# Designing a minibinder against an ISAs1 family transposase

This site on an ISAs1 family transposase from Micromonospora mixed hydrophobic patches, acidic side chains and exposed strand edges. A 63-residue binder therefore had to cover nonpolar surface while offering partners to polar groups that would lose their water.

Target sequence: MPMLDTLDLAGAVITADALHTQREHARWLVEKKAGYVFVVKGNQKHLYRQVKALPWAKIPILDQTHDRGHGRHDIRRLQTVTCLGPLALDFPHASQALRIRRRRYNPATDRWSTITVYAITNLTAEQADPAELADWLRGHWSIEVLHHIRDTTYREDASRL

Starting binder: MSRNERIRRFLRRHGIDAYVAQPDPEARERRRRERGITEPIYDAEDGGRLYARDHRGRVRRWR

All structures were computed, and each effect on binding was a prediction from the modelled interface, never a measurement. Each edit was made to the working design, the best so far, and compared with it.

## 1. Position 13

With tyrosine in place of Arg13, in the binder's first helix, predicted binding was essentially unchanged. Arginine had grazed the target's Met3, and tyrosine only grazed its Met1, suggesting a peripheral position. The starting binder remained the working design.

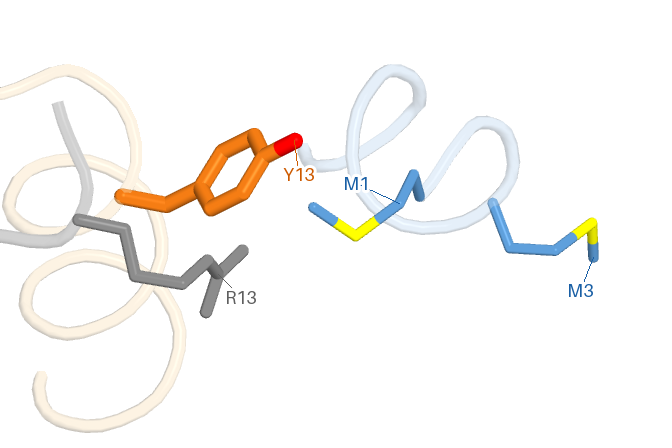
Tyrosine in place of Arg13 near target Met1 and Met3, with the old side chain gray, the new one orange and target residues blue. Only one of the repeated predictions is pictured each time, with dashes for its possible hydrogen bonds; the text counts only contacts that most of the models share.

## 2. Position 44

Leucine in place of Ala44, in a binder loop, had a neutral predicted effect. Alanine had brushed the target's Pro86, whereas leucine lay against both Pro86 and Leu87. The chemistry matched, but added contact brought no evident gain, and alanine stayed.

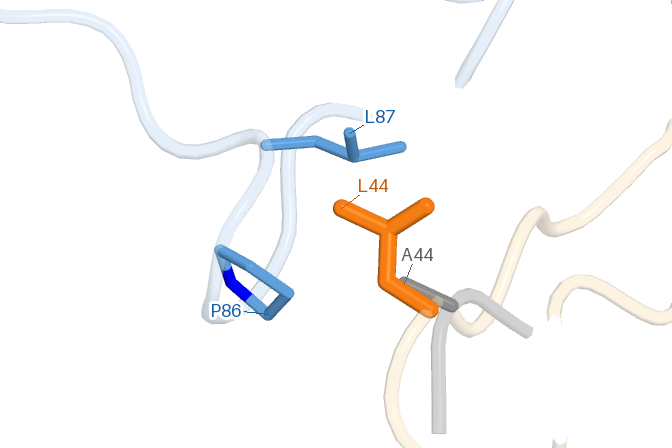
Leucine in place of Ala44, with target Pro86 and Leu87.

## 3. Position 23

Tryptophan in place of Pro23 had a strongly negative predicted effect. This loop proline had nestled against the target's Val13 and Trp136; with tryptophan, the binder could not be placed reliably. The large ring may not have fitted, or the loop may have needed proline's rigidity. Proline was retained.

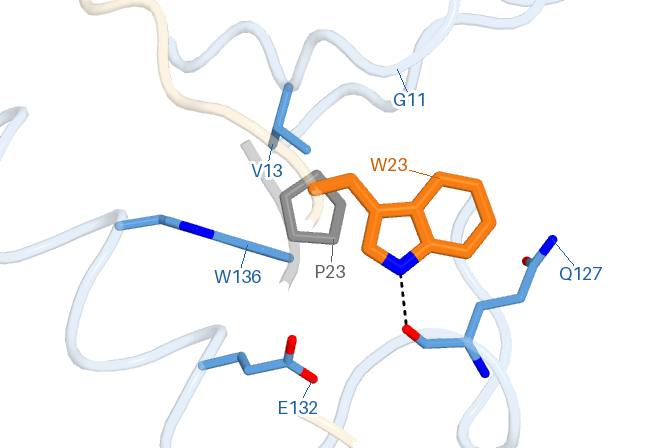
Tryptophan in place of Pro23, with target residues including Val13 and Trp136.

## 4. Position 35

Tyrosine in place of Arg35, in the second helix, made no appreciable difference to predicted binding. Arginine had only skimmed the target's Leu62, Asp63 and Ala131, and tyrosine found no lasting partner. There was apparently little to lose, and the edit was set aside.

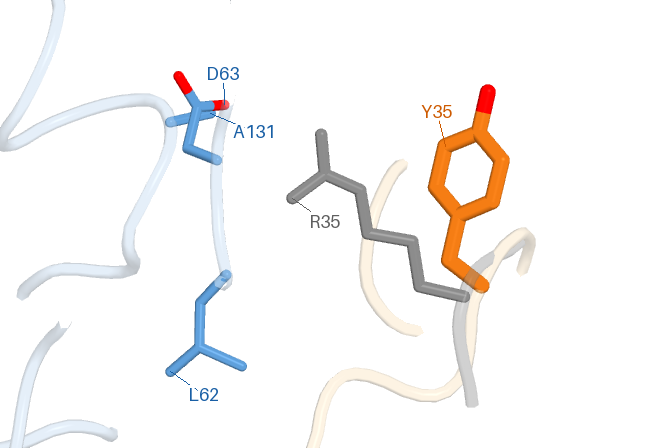
Tyrosine in place of Arg35, with target Leu62, Asp63 and Ala131.

## 5. Position 10

For methionine in place of Phe10, the predicted effect was neutral. From the first helix, phenylalanine had covered the target's Met3, Leu4, Leu7 and Trp28. Methionine reached only Met3 and Leu7, but a flexible hydrophobic chain seemed sufficient. The working design kept phenylalanine.

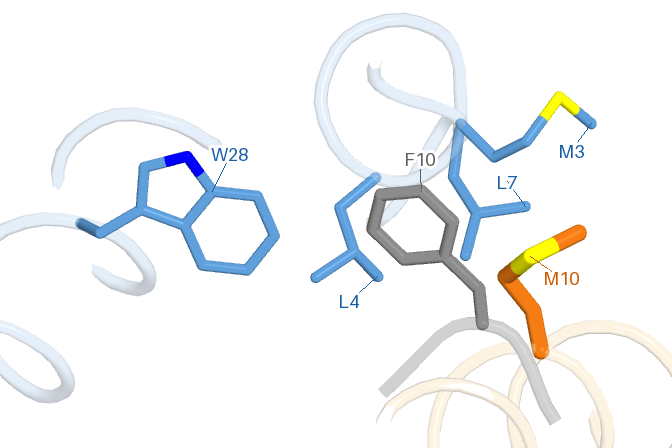
Methionine in place of Phe10, with target Met3, Leu4, Leu7 and Trp28.

## 6. Position 31

Isoleucine in place of Arg31, in the second helix, left predicted binding about level. Arginine had formed a salt bridge with the target's Asp129 and rested on Ala131; isoleucine merely brushed Asp129. Water may have weakened that ion pair, or new contacts from the binder's Glu39 and Pro40 may have compensated. Arginine stayed.

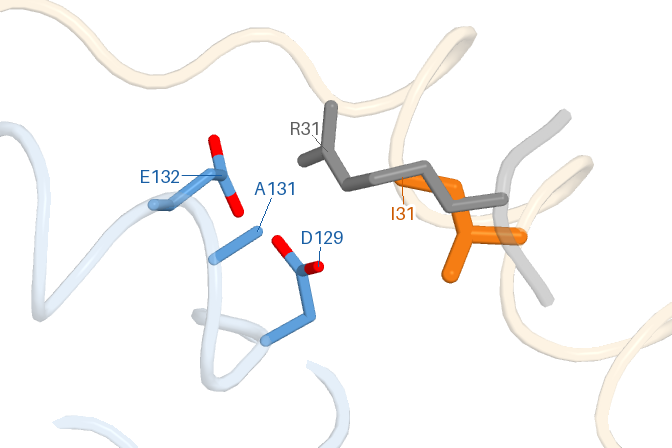
Isoleucine in place of Arg31, with target Asp129, Ala131 and Glu132.

## 7. Position 21

Serine in place of Ala21, in the first strand, had a positive predicted effect. Like alanine, serine paired its backbone with the target's Val13 and sat against Trp136, but it also hydrogen-bonded to that tryptophan. A hydroxyl probably suited this spot by supplying a polar partner with little extra bulk. This became the working design.

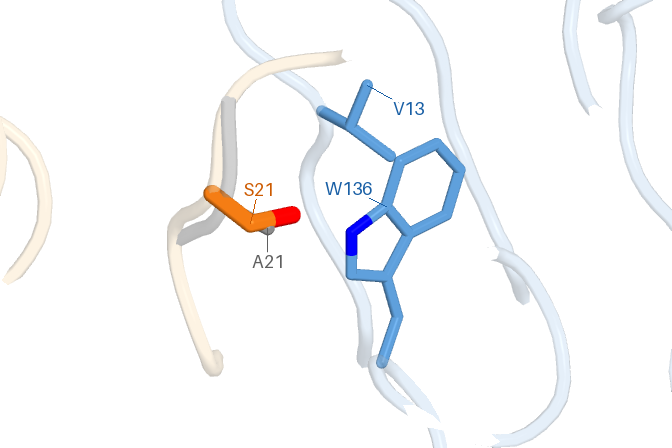
Serine in place of Ala21, with target Val13 and Trp136.

## 8. Position 44

Leucine in place of Ala44, now alongside Ser21, had a neutral predicted effect. Here alanine had made no persistent contact, while leucine leaned on the target's Pro86. Covering that proline again seemed to add little, so the edit was dropped.

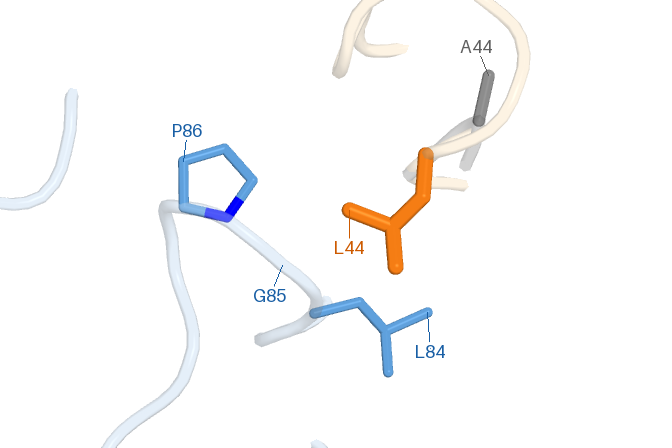
Leucine in place of Ala44, with target Leu84, Gly85 and Pro86 and the old binder superposed on the new pose.

## 9. Position 10

With tyrosine in place of Phe10, the prediction hardly moved. Both rings lay against the target's Leu7 and Trp28, and the added hydroxyl gained no hydrogen bond to the target. As with methionine, hydrophobic coverage seemed to matter more than exact shape. Phenylalanine remained.

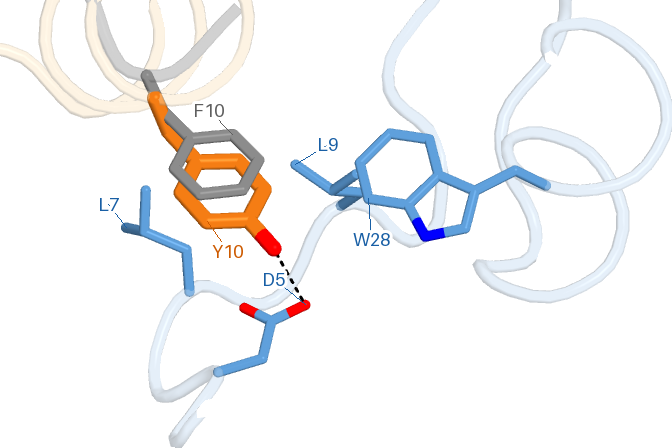
Tyrosine in place of Phe10, with target residues including Leu7 and Trp28.

## 10. Position 21

The predicted effect of isoleucine in place of Ser21 was negative. Isoleucine kept the backbone pairing and pressed against the target's Val13 and Trp136, but lost the hydrogen bond to Trp136. The binder's nearby Tyr19 also lost its packing against target Thr15 and Trp136, suggesting that the branched side chain crowded the site. Serine was kept.

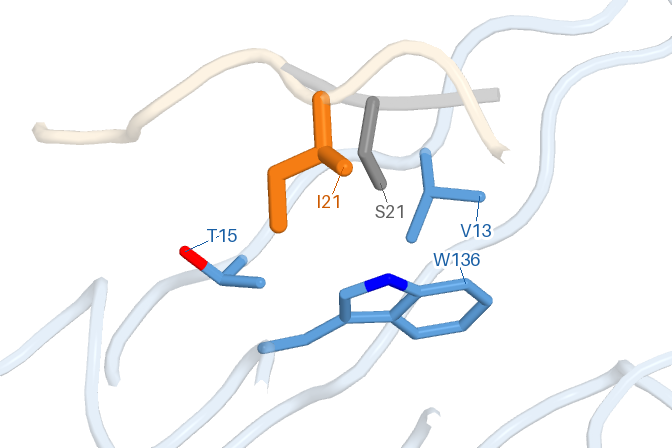
Isoleucine in place of Ser21, with target Val13, Thr15 and Trp136.

## 11. Position 12

Lysine in place of Arg12, in the first helix, was neutral in its predicted effect. Arginine had scarcely reached the target's His147, and lysine made no consistent contact. The edit preserved the charge at an apparently marginal position and was not adopted.

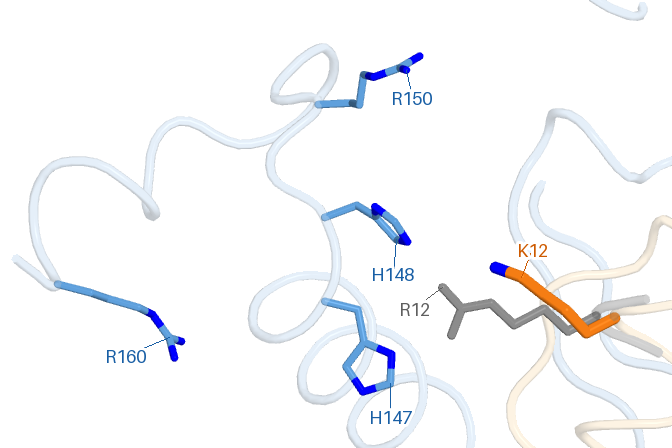
Lysine in place of Arg12, with target residues including His147.

## 12. Position 45

Arginine in place of Glu45, in the loop after the second strand, had a strongly positive predicted effect. Glutamate had lacked a stable partner, whereas arginine lay along the target's Leu84 and Gly85. In the binder's second strand, Glu39 gained a hydrogen bond to target Thr82, and Pro40 met target Ile59.

Arginine formed no salt bridge with the target, so its long side chain may have helped by seating the strand more closely. Arg45 joined Ser21 in the working design.

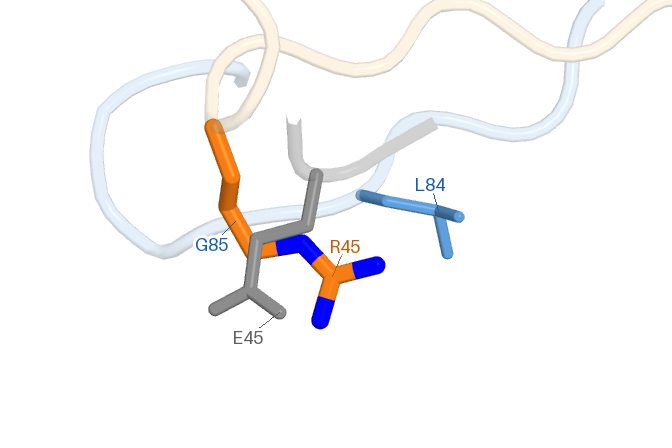
Arginine in place of Glu45, with target Leu84 and Gly85 and the old binder superposed.

## 13. Position 24

Asparagine in place of Asp24 produced no clear predicted change. Either loop residue hydrogen-bonded to the target's Glu132 through its backbone, which probably explained why removing the charge mattered little. Aspartate was retained.

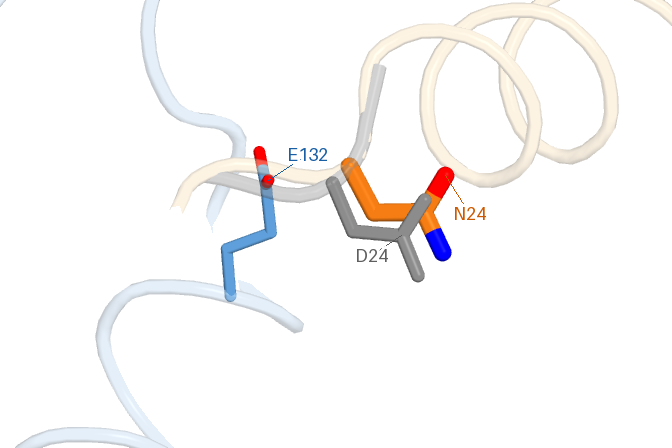
Asparagine in place of Asp24, with target Glu132.

## 14. Position 42

With tryptophan in place of Tyr42, in the second strand, predicted binding held steady. Both residues paired their backbones with the target's Thr82 and Leu84 and covered Leu54 and Pro55, although tryptophan lost contact with Ala88. Either aromatic seemed adequate, and tyrosine stayed.

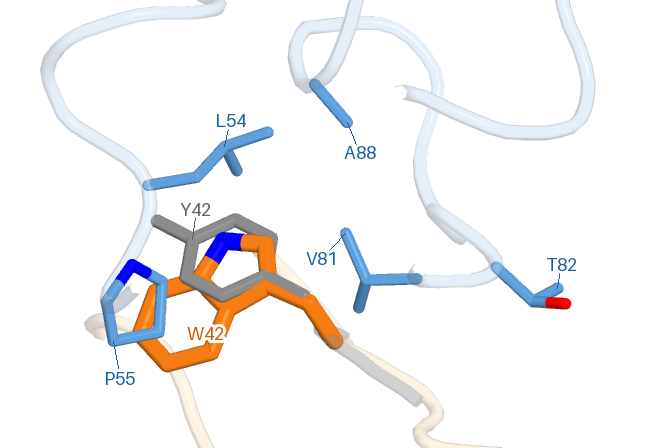
Tryptophan in place of Tyr42, with target residues including Leu54, Pro55, Thr82 and Ala88.

## 15. Position 45

Tryptophan in place of Arg45 gave a strongly negative predicted effect. Arginine's contacts with the target's Leu84 and Gly85 gave way to a glancing touch on Pro86, and the binder's Glu39 lost its hydrogen bond to target Thr82. A rigid ring apparently could not substitute for the flexible, charged chain. Arginine remained.

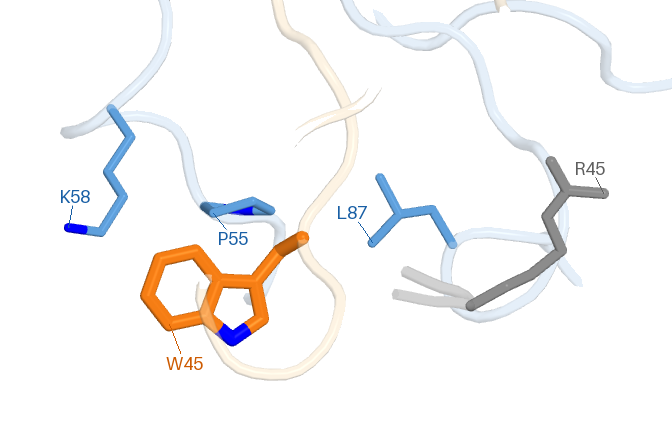
Tryptophan in place of Arg45, with target Pro55, Lys58 and Leu87 and the old binder superposed.

## 16. Position 20

For tyrosine in place of Val20, in the first strand, the predicted effect was sharply negative. Valine had rested on the target's Ile14; tyrosine instead met Asp8 and Ala12, hydrogen-bonding to the Asp8 backbone. The binder shifted, its Arg3 losing hydrogen bonds to the backbone of target Asp8 and Ala10, and its Ile7 leaving target Leu9. The ring was probably too large for valine's space, and the edit was discarded.

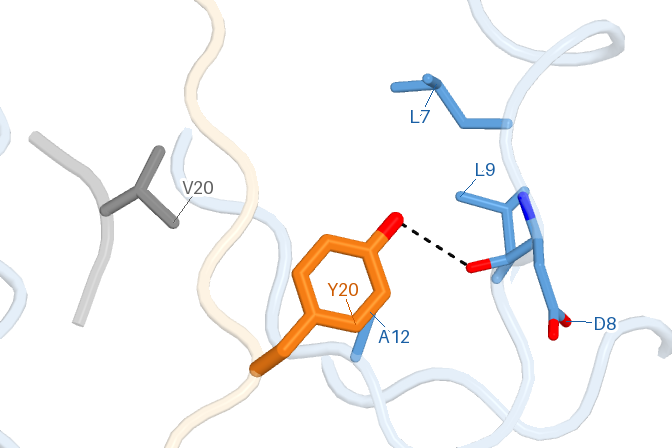
Tyrosine in place of Val20, with target Leu7, Asp8, Leu9 and Ala12 and the old binder superposed.

## 17. Position 17

Asparagine in place of Asp17, in the loop before the first strand, had no notable predicted effect. Aspartate had lightly touched the target's Thr15, Ala16 and His140, while asparagine hydrogen-bonded to His147. That bond may have been little better than one to water. Aspartate stayed.

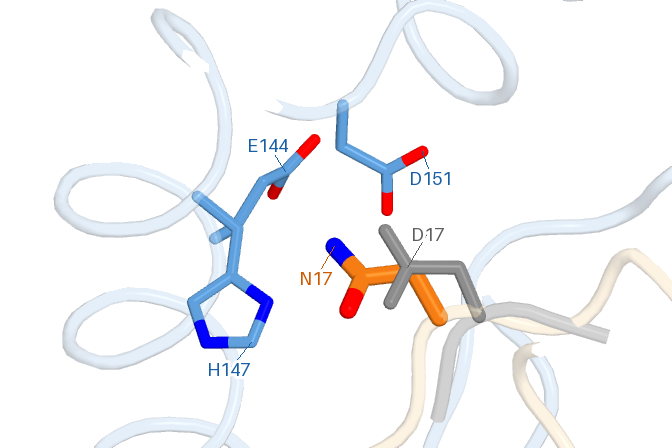
Asparagine in place of Asp17, with target Glu144, His147 and Asp151.

## 18. Position 44

Tyrosine in place of Ala44 had a large negative predicted effect. In this working design, alanine paired its backbone with the target's Leu84 and tucked against Leu87 and Ala88. Tyrosine kept only Leu87, and the binder's Pro40 and Ile41 also lost contacts. Its bulk probably pried the strand away. Leucine had been tolerated here, but only before Arg45 arrived. Alanine was kept.

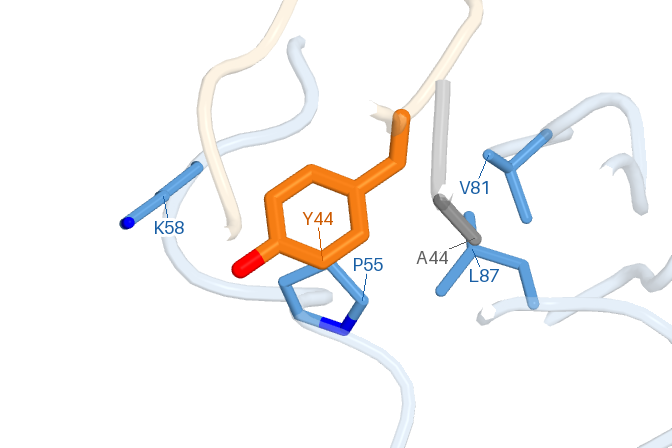
Tyrosine in place of Ala44, with target residues including Val81 and Leu87 and the old binder superposed.

## What this target wants from a binder

The best design carried serine in place of Ala21 and arginine in place of Glu45. It was predicted to bind far better than the starting binder, with a confidently modelled interface.

Final binder: MSRNERIRRFLRRHGIDAYVSQPDPEARERRRRERGITEPIYDARDGGRLYARDHRGRVRRWR

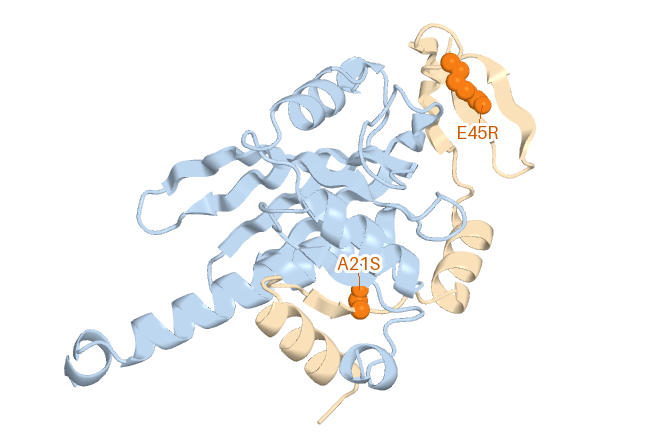
The final complex, with the target pale blue, the binder pale orange and the changed side chains as orange spheres.

The predictions favored backbone pairing along the target's exposed strand edges: binder Tyr19 and Ser21 with target Thr15 and Val13, and binder Pro40, Tyr42 and Ala44 with target Thr82 and Leu84. Around these, they favored compact valine at binder position 20, a small hydroxyl at 21, proline at 23 and arginine at 45. Position 42 accepted either aromatic tried, and position 10 accepted several sizeable, largely nonpolar side chains.

In the final model, binder Ile7 and Leu11 added hydrophobic packing, Tyr19 lay against target Trp136, and Arg28 formed a salt bridge with target Glu132, though none of these was varied.

The predictions argued against large aromatics at binder positions 20, 23, 44 and 45, and against isoleucine at 21. New contacts offered little by themselves, and designs fared best when a side chain added one while leaving its neighbors well seated.